# Side-chain swaps in a minibinder against an archaeal SCP2 domain-containing protein

A methionine on the face of a helix marked the centre of the site on the target, an archaeal SCP2 domain-containing protein. All structures and binding outcomes described here came from computation, and none was measured.

Target sequence: MNAEKAIKTYRQIKDGKLFGEDLEAFLDSLKFLSDNSEYAEEELYGWEKTVQVNLKDARNFYLRTDNPFDEHPKLSINYGDKKSPDTIIISDVDTFTGIICGRAQGFTGSREFRVEGDGTQAGIFFMLLRLIGQEFTEQKRQGLR

Starting 64-residue minibinder: IEELAEELRRLLRENADLLSRYVIGYFEEQLEDALANDDPEKVAFAIRIVIVMSKDKAERRRRR

In silico complex, binder last:
């Protein structure tokens, strides 16, 4: 994963064109962008929640912050299932990616989407997915001028 | 829906020093969408998230 690929994947969000086949590339990009952004560190600091994502037609994964109170907290994205997550998002992959990029809505009007546990953390989670790479993407565009 | 919109705007203004510019922009966009679609439940949910995030951010600031 490199800056050019990560920026390309993140642009798909703004264009509403993140699809189920893009999910694994998006997660790789998200990890890269979170490791290279001061804004990402600001949002991850002190975030102690674990969000499990159970997909009907793709690999399950869960997301948390490694060492949330260290100087440089890191996003941890892991395939599989975490014991006792704070929130479980249940979806098919196309609905999940659609919610990320704004093509679909998660909490109303969707039969393919459900949340167990802390629903407020699900909202925070989707917001983080959209925002965590935004600073890096904006800085790289300006740097190329 | 207008009362909820004003409450969300107030919360964003009151917590502007705790929330990043990116987070504020996100919720302003969510509010505009909710108003365009007459979706008061979306505004109410956004209010709940902002309250939780603001409390979390204040707690994190105290721990630094």
């Amino acid at each position: 994963m490199n800056a050019e690929k990560a920026i390309k994947t993140y642009r798909q969000i703004k264009d509403g064109k993140l699809f189920g086949e893009d999910l694994e590339a998006f997660l790789d990009s998200l990890k890269f962008l979170s490791d290279n952004s001061e804004y990402a560190e600001e949002e991850l600091y002190g975030w102690e929640k674990t969000v499990q994502v159970n997909l009907k037609d793709a690999r399950n994964f869960y997301l948390r912050t490694d060492n949330p109170f260290d100087e440089h907290p890191k996003l941890s994205i892991n395939y599989g299932d975490k014991k006792s997550p704070d929130t479980i998002i249940i979806s098919d992959v196309d609905t999940f990616t659609g919610i990320i990029c704004g093509r679909a809505q998660g909490f109303t009007g969707s039969r393919e989407f459900r949340v167990e546990g802390d629903g407020t953390q699900a909202g925070i989670f989707f917001m983080l997915l959209r925002l965590i790479g935004q600073e890096f993407t904006e800085q790289k565009r300006q740097g190329l001028r | 829906i207008e009362e909820l919109a004003e409450e969300l705007r107030r919360l964003l203004r009151e917590n502007a020093d705790l929330l990043s510019r990116y987070v504020i922009g996100y919720f302003e966009e969510q509010l505009e969408d909710a108003l365009a679609n007459d979706d008061p439940e979306k505004v109410a949910f956004a209010i709940r998230i902002v309250i939780v995030m603001s409390k979390d951010k204040a707690e994190r600031r105290r721990r630094r």

That methionine, target Met127, lay against binder Val23, Tyr26 and Phe27 from helix 2 and Met53 from helix 3. Binder helix 3 also crossed target Thr120 and Gly123, and its basic end reached target Glu42, Glu43 and the following loop. Each mutant was built from and compared with the incumbent, the best design so far. Below, residues belong to the binder unless identified as the target's.

(1) The mutant p.Tyr26Ser with p.Arg64Phe ranked far lower than the starting design. Tyr26 had covered target Met127, Arg130 and Leu131, while the terminal Arg64 had paired with target Glu42 and rested on target Tyr45. The mutant could not be placed reliably, so lost aromatic cover and lost charge remained only possible causes.

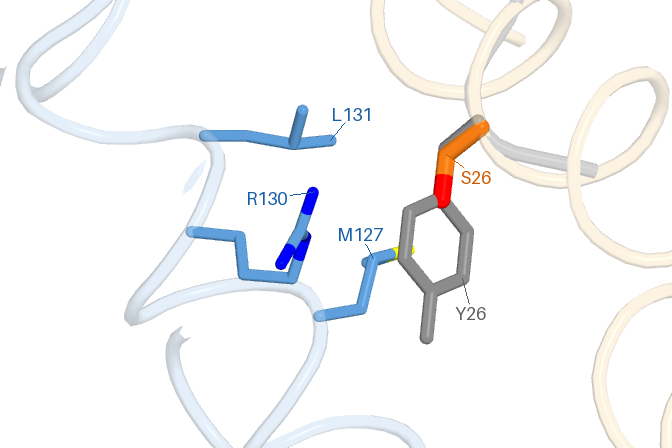
The swap p.Tyr26Ser, overlaid on the earlier pose, with the old side chain gray, the new one orange and target Met127, Arg130 and Leu131 blue. Throughout, dashed lines are the polar contacts of just the one model drawn; the description keeps to bonds found in a majority of the models.

(2) Combining p.Asp33Ala and p.Lys57Glu was computed to be strongly unfavorable. Asp33 in helix 2 had only grazed target Gln105, whereas Lys57 in helix 3 had formed a salt bridge with target Glu43. No dependable pose emerged, but a glutamate facing that acidic patch would plausibly be repelled.

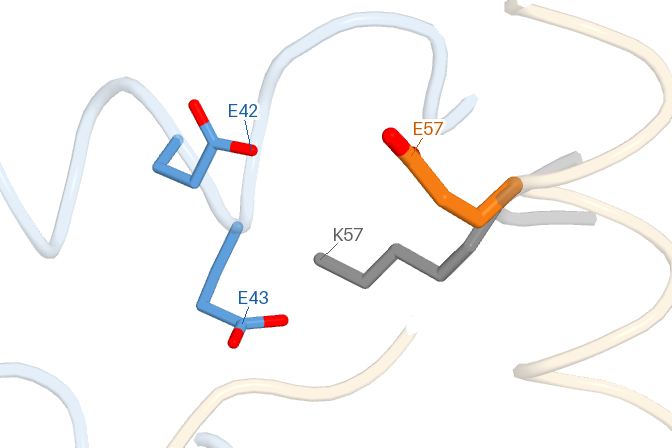
The swap p.Lys57Glu, overlaid on the earlier pose, beside target Glu42 and Glu43.

(3) With p.Tyr22Arg, p.Tyr26Ile and p.Phe27Ile in helix 2, the design ranked far lower. Arg22 paired with target Glu138 but gave up the tyrosine's packing against target Leu131, Gln134 and Glu135, and Ser20 left target Tyr39. Both isoleucines kept their predecessors' partners, although they may have covered them less fully than aromatic rings.

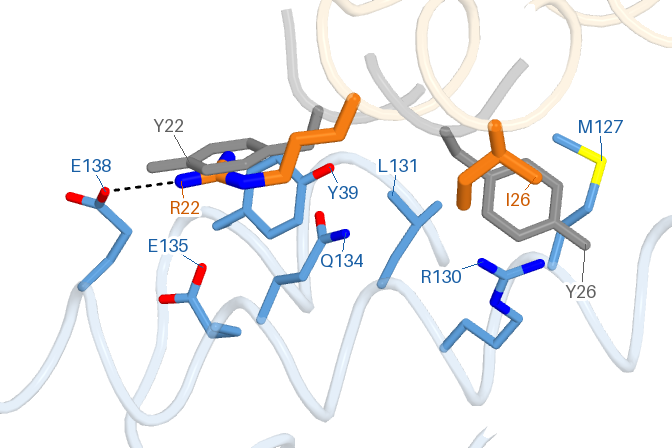
The swaps p.Tyr22Arg and p.Tyr26Ile near target Tyr39, Met127, Leu131 and Glu138.

(4) The helix 3 pair p.Val52Tyr and p.Arg63Met ranked lower. Tyr52 stayed on target Thr120, reached target Ile124 and hydrogen-bonded to target Gln121, while Met63 remained against target Phe69. Ser20 lost its hydrogen bond to target Tyr39, but the local contacts did not explain the decline.

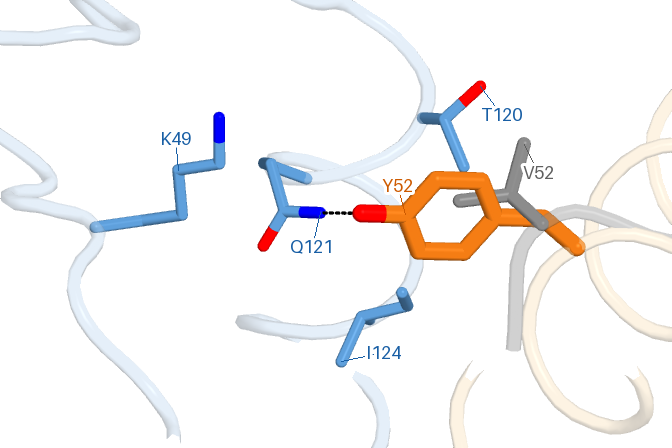
The swap p.Val52Tyr among target Thr120, Gln121 and Ile124.

(5) Together, p.Ser20Phe, p.Arg48Asn and p.Lys57Asn were computed to be highly unfavorable. The binder adopted a different pose, in which loop residue 20 left target Tyr39 for target Gln121, Gly123, Ile124 and Met127. Asn48 lost a marginal contact with target Thr120, and Asn57 lacked the salt bridge to target Glu43. A new hydrophobic ring and a missing charge anchor may both have encouraged the shift.

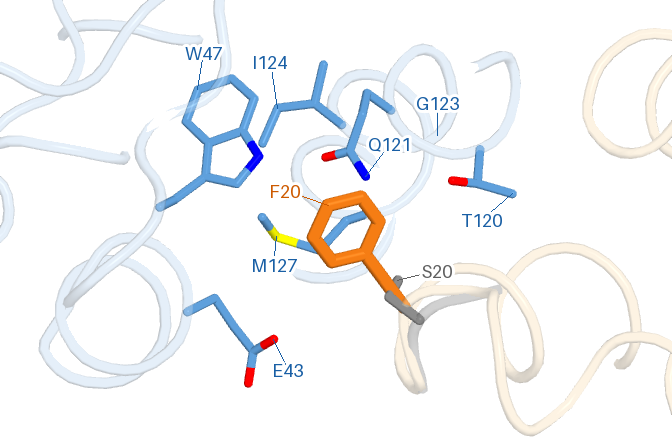
The swap p.Ser20Phe, with the old binder overlaid on the new pose, near target Gln121, Gly123, Ile124 and Met127.

(6) The mutant carrying p.Tyr22Lys and p.Phe45Arg ranked lower. Lys22 formed a salt bridge with target Glu135 but no longer reached target Leu131, and Ser20 again left target Tyr39. In helix 3, Phe45 had lain across target Phe107, Gly119 and Gly123, whereas arginine merely brushed the first of these. Glycines leave a flat surface, which probably suited a ring better than a flexible, charged chain.

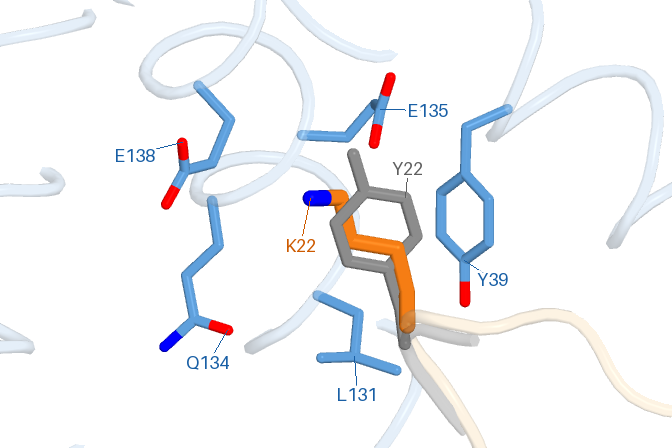
The swap p.Tyr22Lys with target Tyr39, Leu131 and Glu135.

(7) With p.Ile49Val and p.Val52Thr, the design ranked higher and became the incumbent. Val49 kept its contact with target Gly123 and added target Thr120, against which Thr52 packed as valine had. Compact, branched side chains appeared to fit where helix 3 ran close to the target, although neither swap was tested alone.

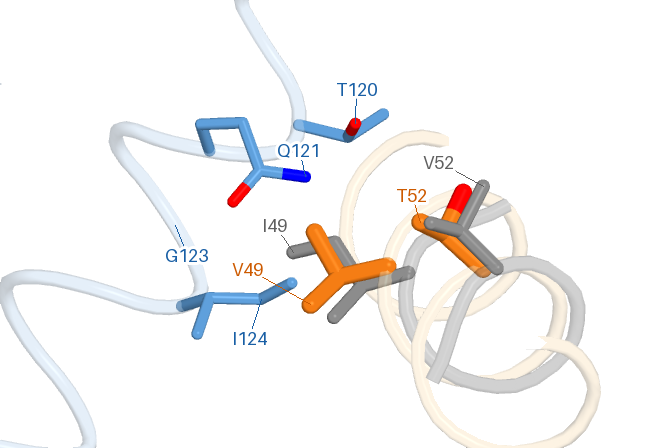
The swaps p.Ile49Val and p.Val52Thr opposite target Thr120 and Gly123.

(8) Adding p.Tyr22Gln and p.Phe27Trp was computed to be favorable, and both were carried forward. Gln22 retained packing against target Tyr39, Leu131 and Glu135 and hydrogen-bonded to the last. Trp27 stayed on target Met127, perhaps offering its sulfur-containing side chain a broader aromatic face. Ser20 moved its hydrogen bond from target Tyr39 to target Glu43.

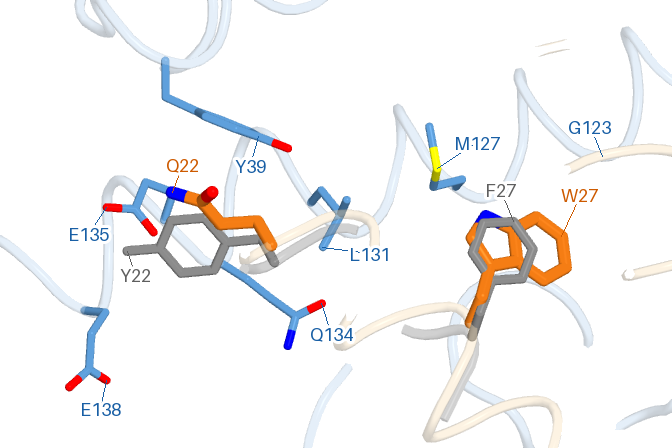
The swaps p.Tyr22Gln and p.Phe27Trp with target Tyr39, Met127, Leu131 and Glu135.

(9) The combination of p.Gln22Asn, p.Val49Ala and p.Asp56Leu ranked far lower than the incumbent. The shorter Asn22 kept the hydrogen bond to target Glu135 but lost target Tyr39, and Ala49 scarcely reached the target. Leu56 settled on target Gly46, while Arg60 moved from target Gly46 and Trp47 toward the backbone of target Glu41 and Glu42. Either thinner packing or this rearrangement could have been responsible.

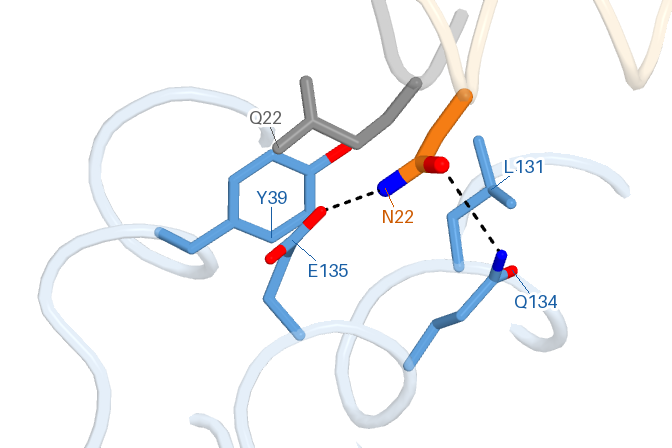
The swap p.Gln22Asn beside target Tyr39, Leu131 and Glu135.

(10) Introducing p.Gln22Tyr and p.Glu41Thr left the rank essentially unchanged, and the incumbent stayed. Tyr22 traded the hydrogen bond to target Glu135 for packing against target Gln134, and Thr41 lost a faint contact with target Thr108. Elsewhere, Ser20 bonded to target Tyr39 and Glu29 paired with target Arg130. The tie hinted that Trp27 had contributed to the gain in mutant 8, though the swap at position 41 prevented a clean comparison.

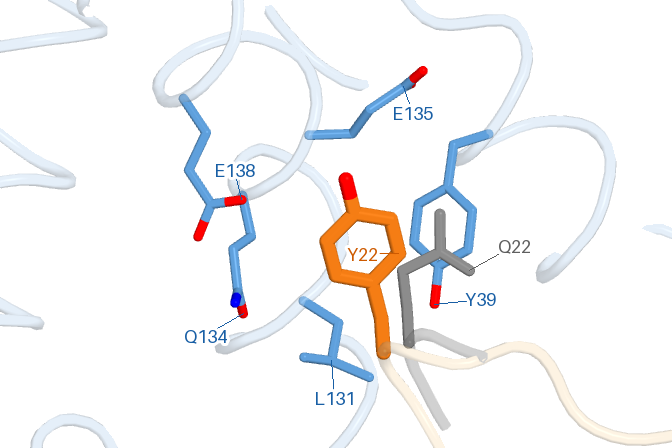
The swap p.Gln22Tyr near target Tyr39, Leu131, Gln134 and Glu135.

(11) The pair p.Val23Ala and p.Arg60His was computed to be unfavorable. Ala23 only skimmed target Met127, against which valine had packed. His60 exchanged contacts with target Glu43, Tyr45 and Trp47 for a backbone hydrogen bond to target Gly46 and packing against target Phe69. Although Trp27 reached target Gly123, Lys57 lost its salt bridge, so the cost may have arisen at either the hydrophobic centre or the acidic edge.

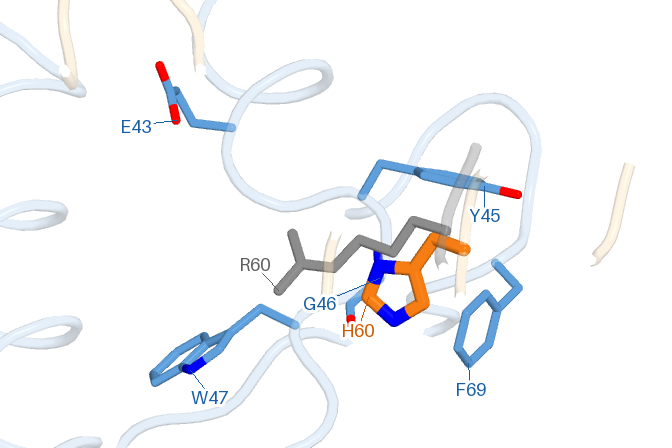
The swap p.Arg60His with target Glu43, Tyr45, Gly46, Trp47 and Phe69.

(12) A mutant with p.Glu41Ala, p.Arg60Ala and p.Arg63His ranked higher and replaced the incumbent. Ala41 made no lasting contact, Ala60 touched only target Tyr45, and His63 kept target Phe69 while giving up a salt bridge to target Glu48. Gln22 also lost packing against target Glu135. However, Thr52 gained a hydrogen bond to target Thr120, and Lys57 gained one to the backbone of target Glu43. Removing long, charged side chains may have let helix 3 seat better.

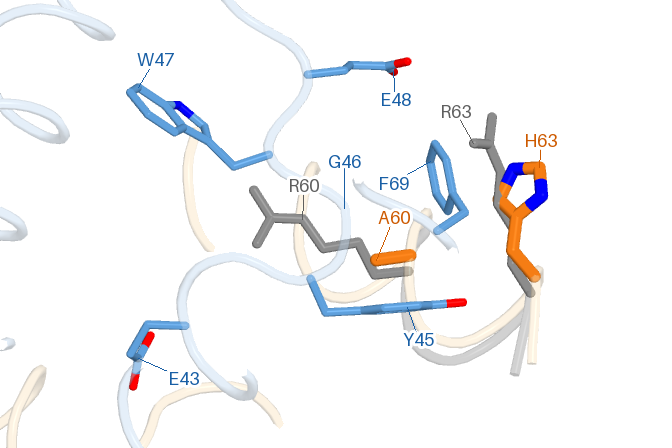
The swaps p.Arg60Ala and p.Arg63His near target Tyr45, Glu48 and Phe69.

(13) The reversions p.Gln22Tyr and p.Val49Ile ranked lower. Tyr22 packed against target Glu135 instead of hydrogen-bonding to it. Ile49 kept valine's partners, but Thr52 came away from target Thr120 and Phe45 from target Gly123. Since tyrosine had been tolerated in mutant 10, the bulkier isoleucine propping the helices apart was the likelier, though unproven, cause.

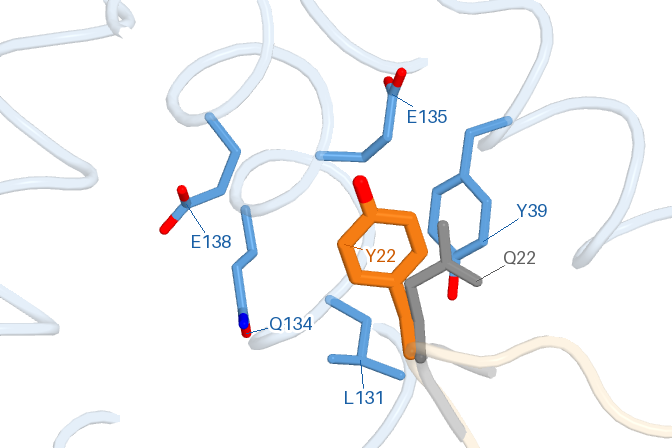
The swap p.Gln22Tyr beside target Tyr39, Leu131 and Glu135.

(14) Pairing p.Ala41Met with p.Lys57Gln was computed to be unfavorable. Met41 made only glancing contact with target Thr108. Gln57 bonded to the backbone of target Tyr45 but lost both the salt bridge and the backbone hydrogen bond to target Glu43. Neutral hydrogen bonds, including a new one from the Ala60 backbone to target Tyr45, apparently did not replace the charge pair.

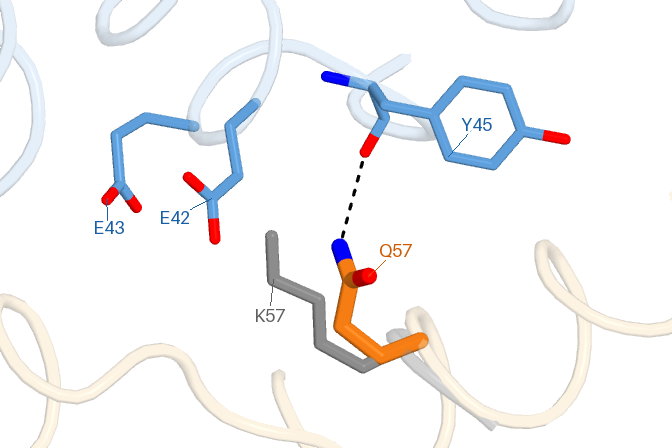
The swap p.Lys57Gln with target Glu42, Glu43 and Tyr45.

(15) The mutant bearing p.Asp33Asn, p.Val49Thr and p.His63Arg ranked about level with the incumbent and was not kept. Thr49, similar to valine in shape, preserved the packing against target Thr120 and Gly123. Asn33 lost a hydrogen bond to target Gln105, while Arg63 and Arg64 formed salt bridges with target Glu48 and Glu42, respectively. These changes were either minor or offset one another.

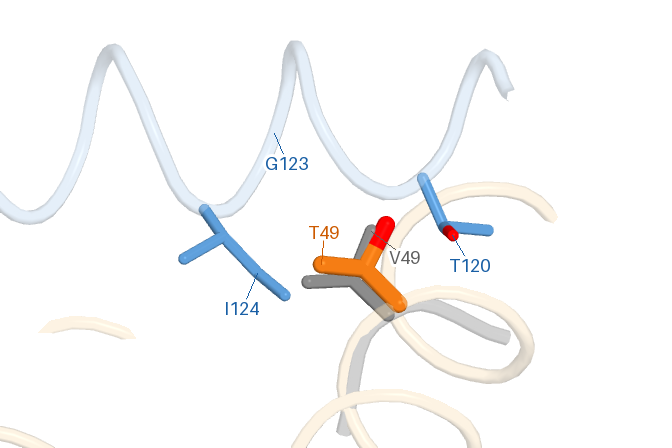
The swap p.Val49Thr opposite target Thr120, Gly123 and Ile124.

(16) With p.Ser20His and p.Lys57Arg, the design ranked lower. His20 rested on target Tyr39 in place of serine's hydrogen bond to target Glu43. Arg57 kept the salt bridge to that glutamate but not the bond to its backbone, and Thr52 lost its hydrogen bond to target Thr120. Geometry around the glutamate therefore seemed to matter alongside charge.

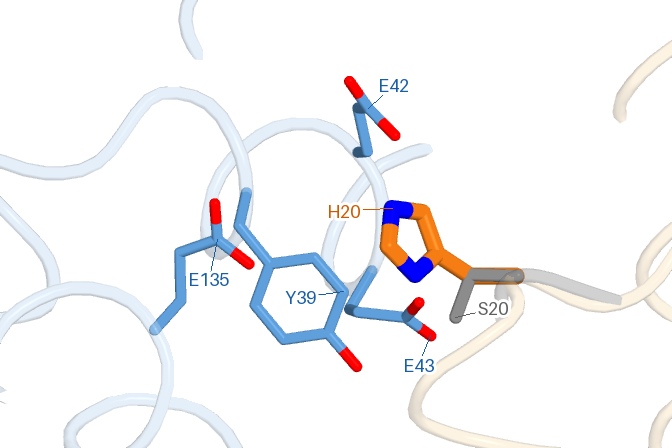
The swap p.Ser20His near target Tyr39, Glu42 and Glu43.

The best design overall was mutant 12, which ranked far higher than the start and had a confidently predicted interface. It carried p.Tyr22Gln, p.Phe27Trp, p.Glu41Ala, p.Ile49Val, p.Val52Thr, p.Arg60Ala and p.Arg63His.

Final sequence: IEELAEELRRLLRENADLLSRQVIGYWEEQLEDALANDDPAKVAFAIRVVITMSKDKAEARRHR

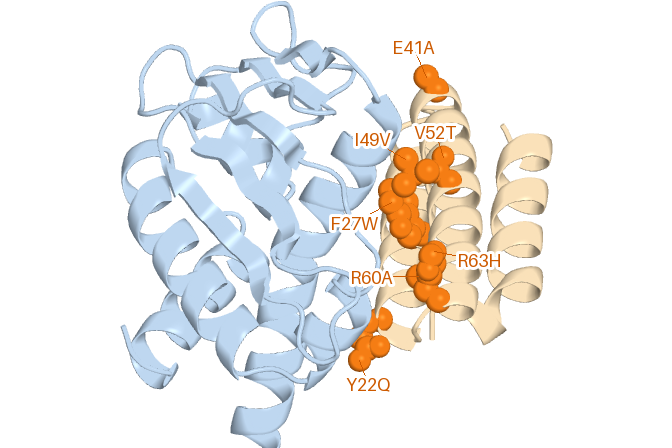
The whole final complex, with the target pale blue, the binder pale orange and the side chains that differ from the start as orange spheres.

Because swaps always came in groups, preferences at single positions remained inferences. The predictions favored hydrophobic cover over target Met127 from Val23, Met53 and the aromatic Tyr26 and Trp27, plus the ring of Phe45 across target Phe107, Gly119 and Gly123. Opposite target Thr120, they favored compact, branched residues: valine or threonine at binder position 49 and threonine at 52. Binder position 22 suited a neutral side chain long enough to span target Tyr39 and Leu131, such as glutamine or, in some settings, tyrosine. Target Glu43 was best met by Ser20 and Lys57, whereas arginines at binder positions 60 and 63 were dispensable.

The predictions disfavored binders that removed the central aromatic rings, replaced Lys57, put positive charge at 22, cut 23 or 49 down to alanine, or placed bulky rings at 20 or 52.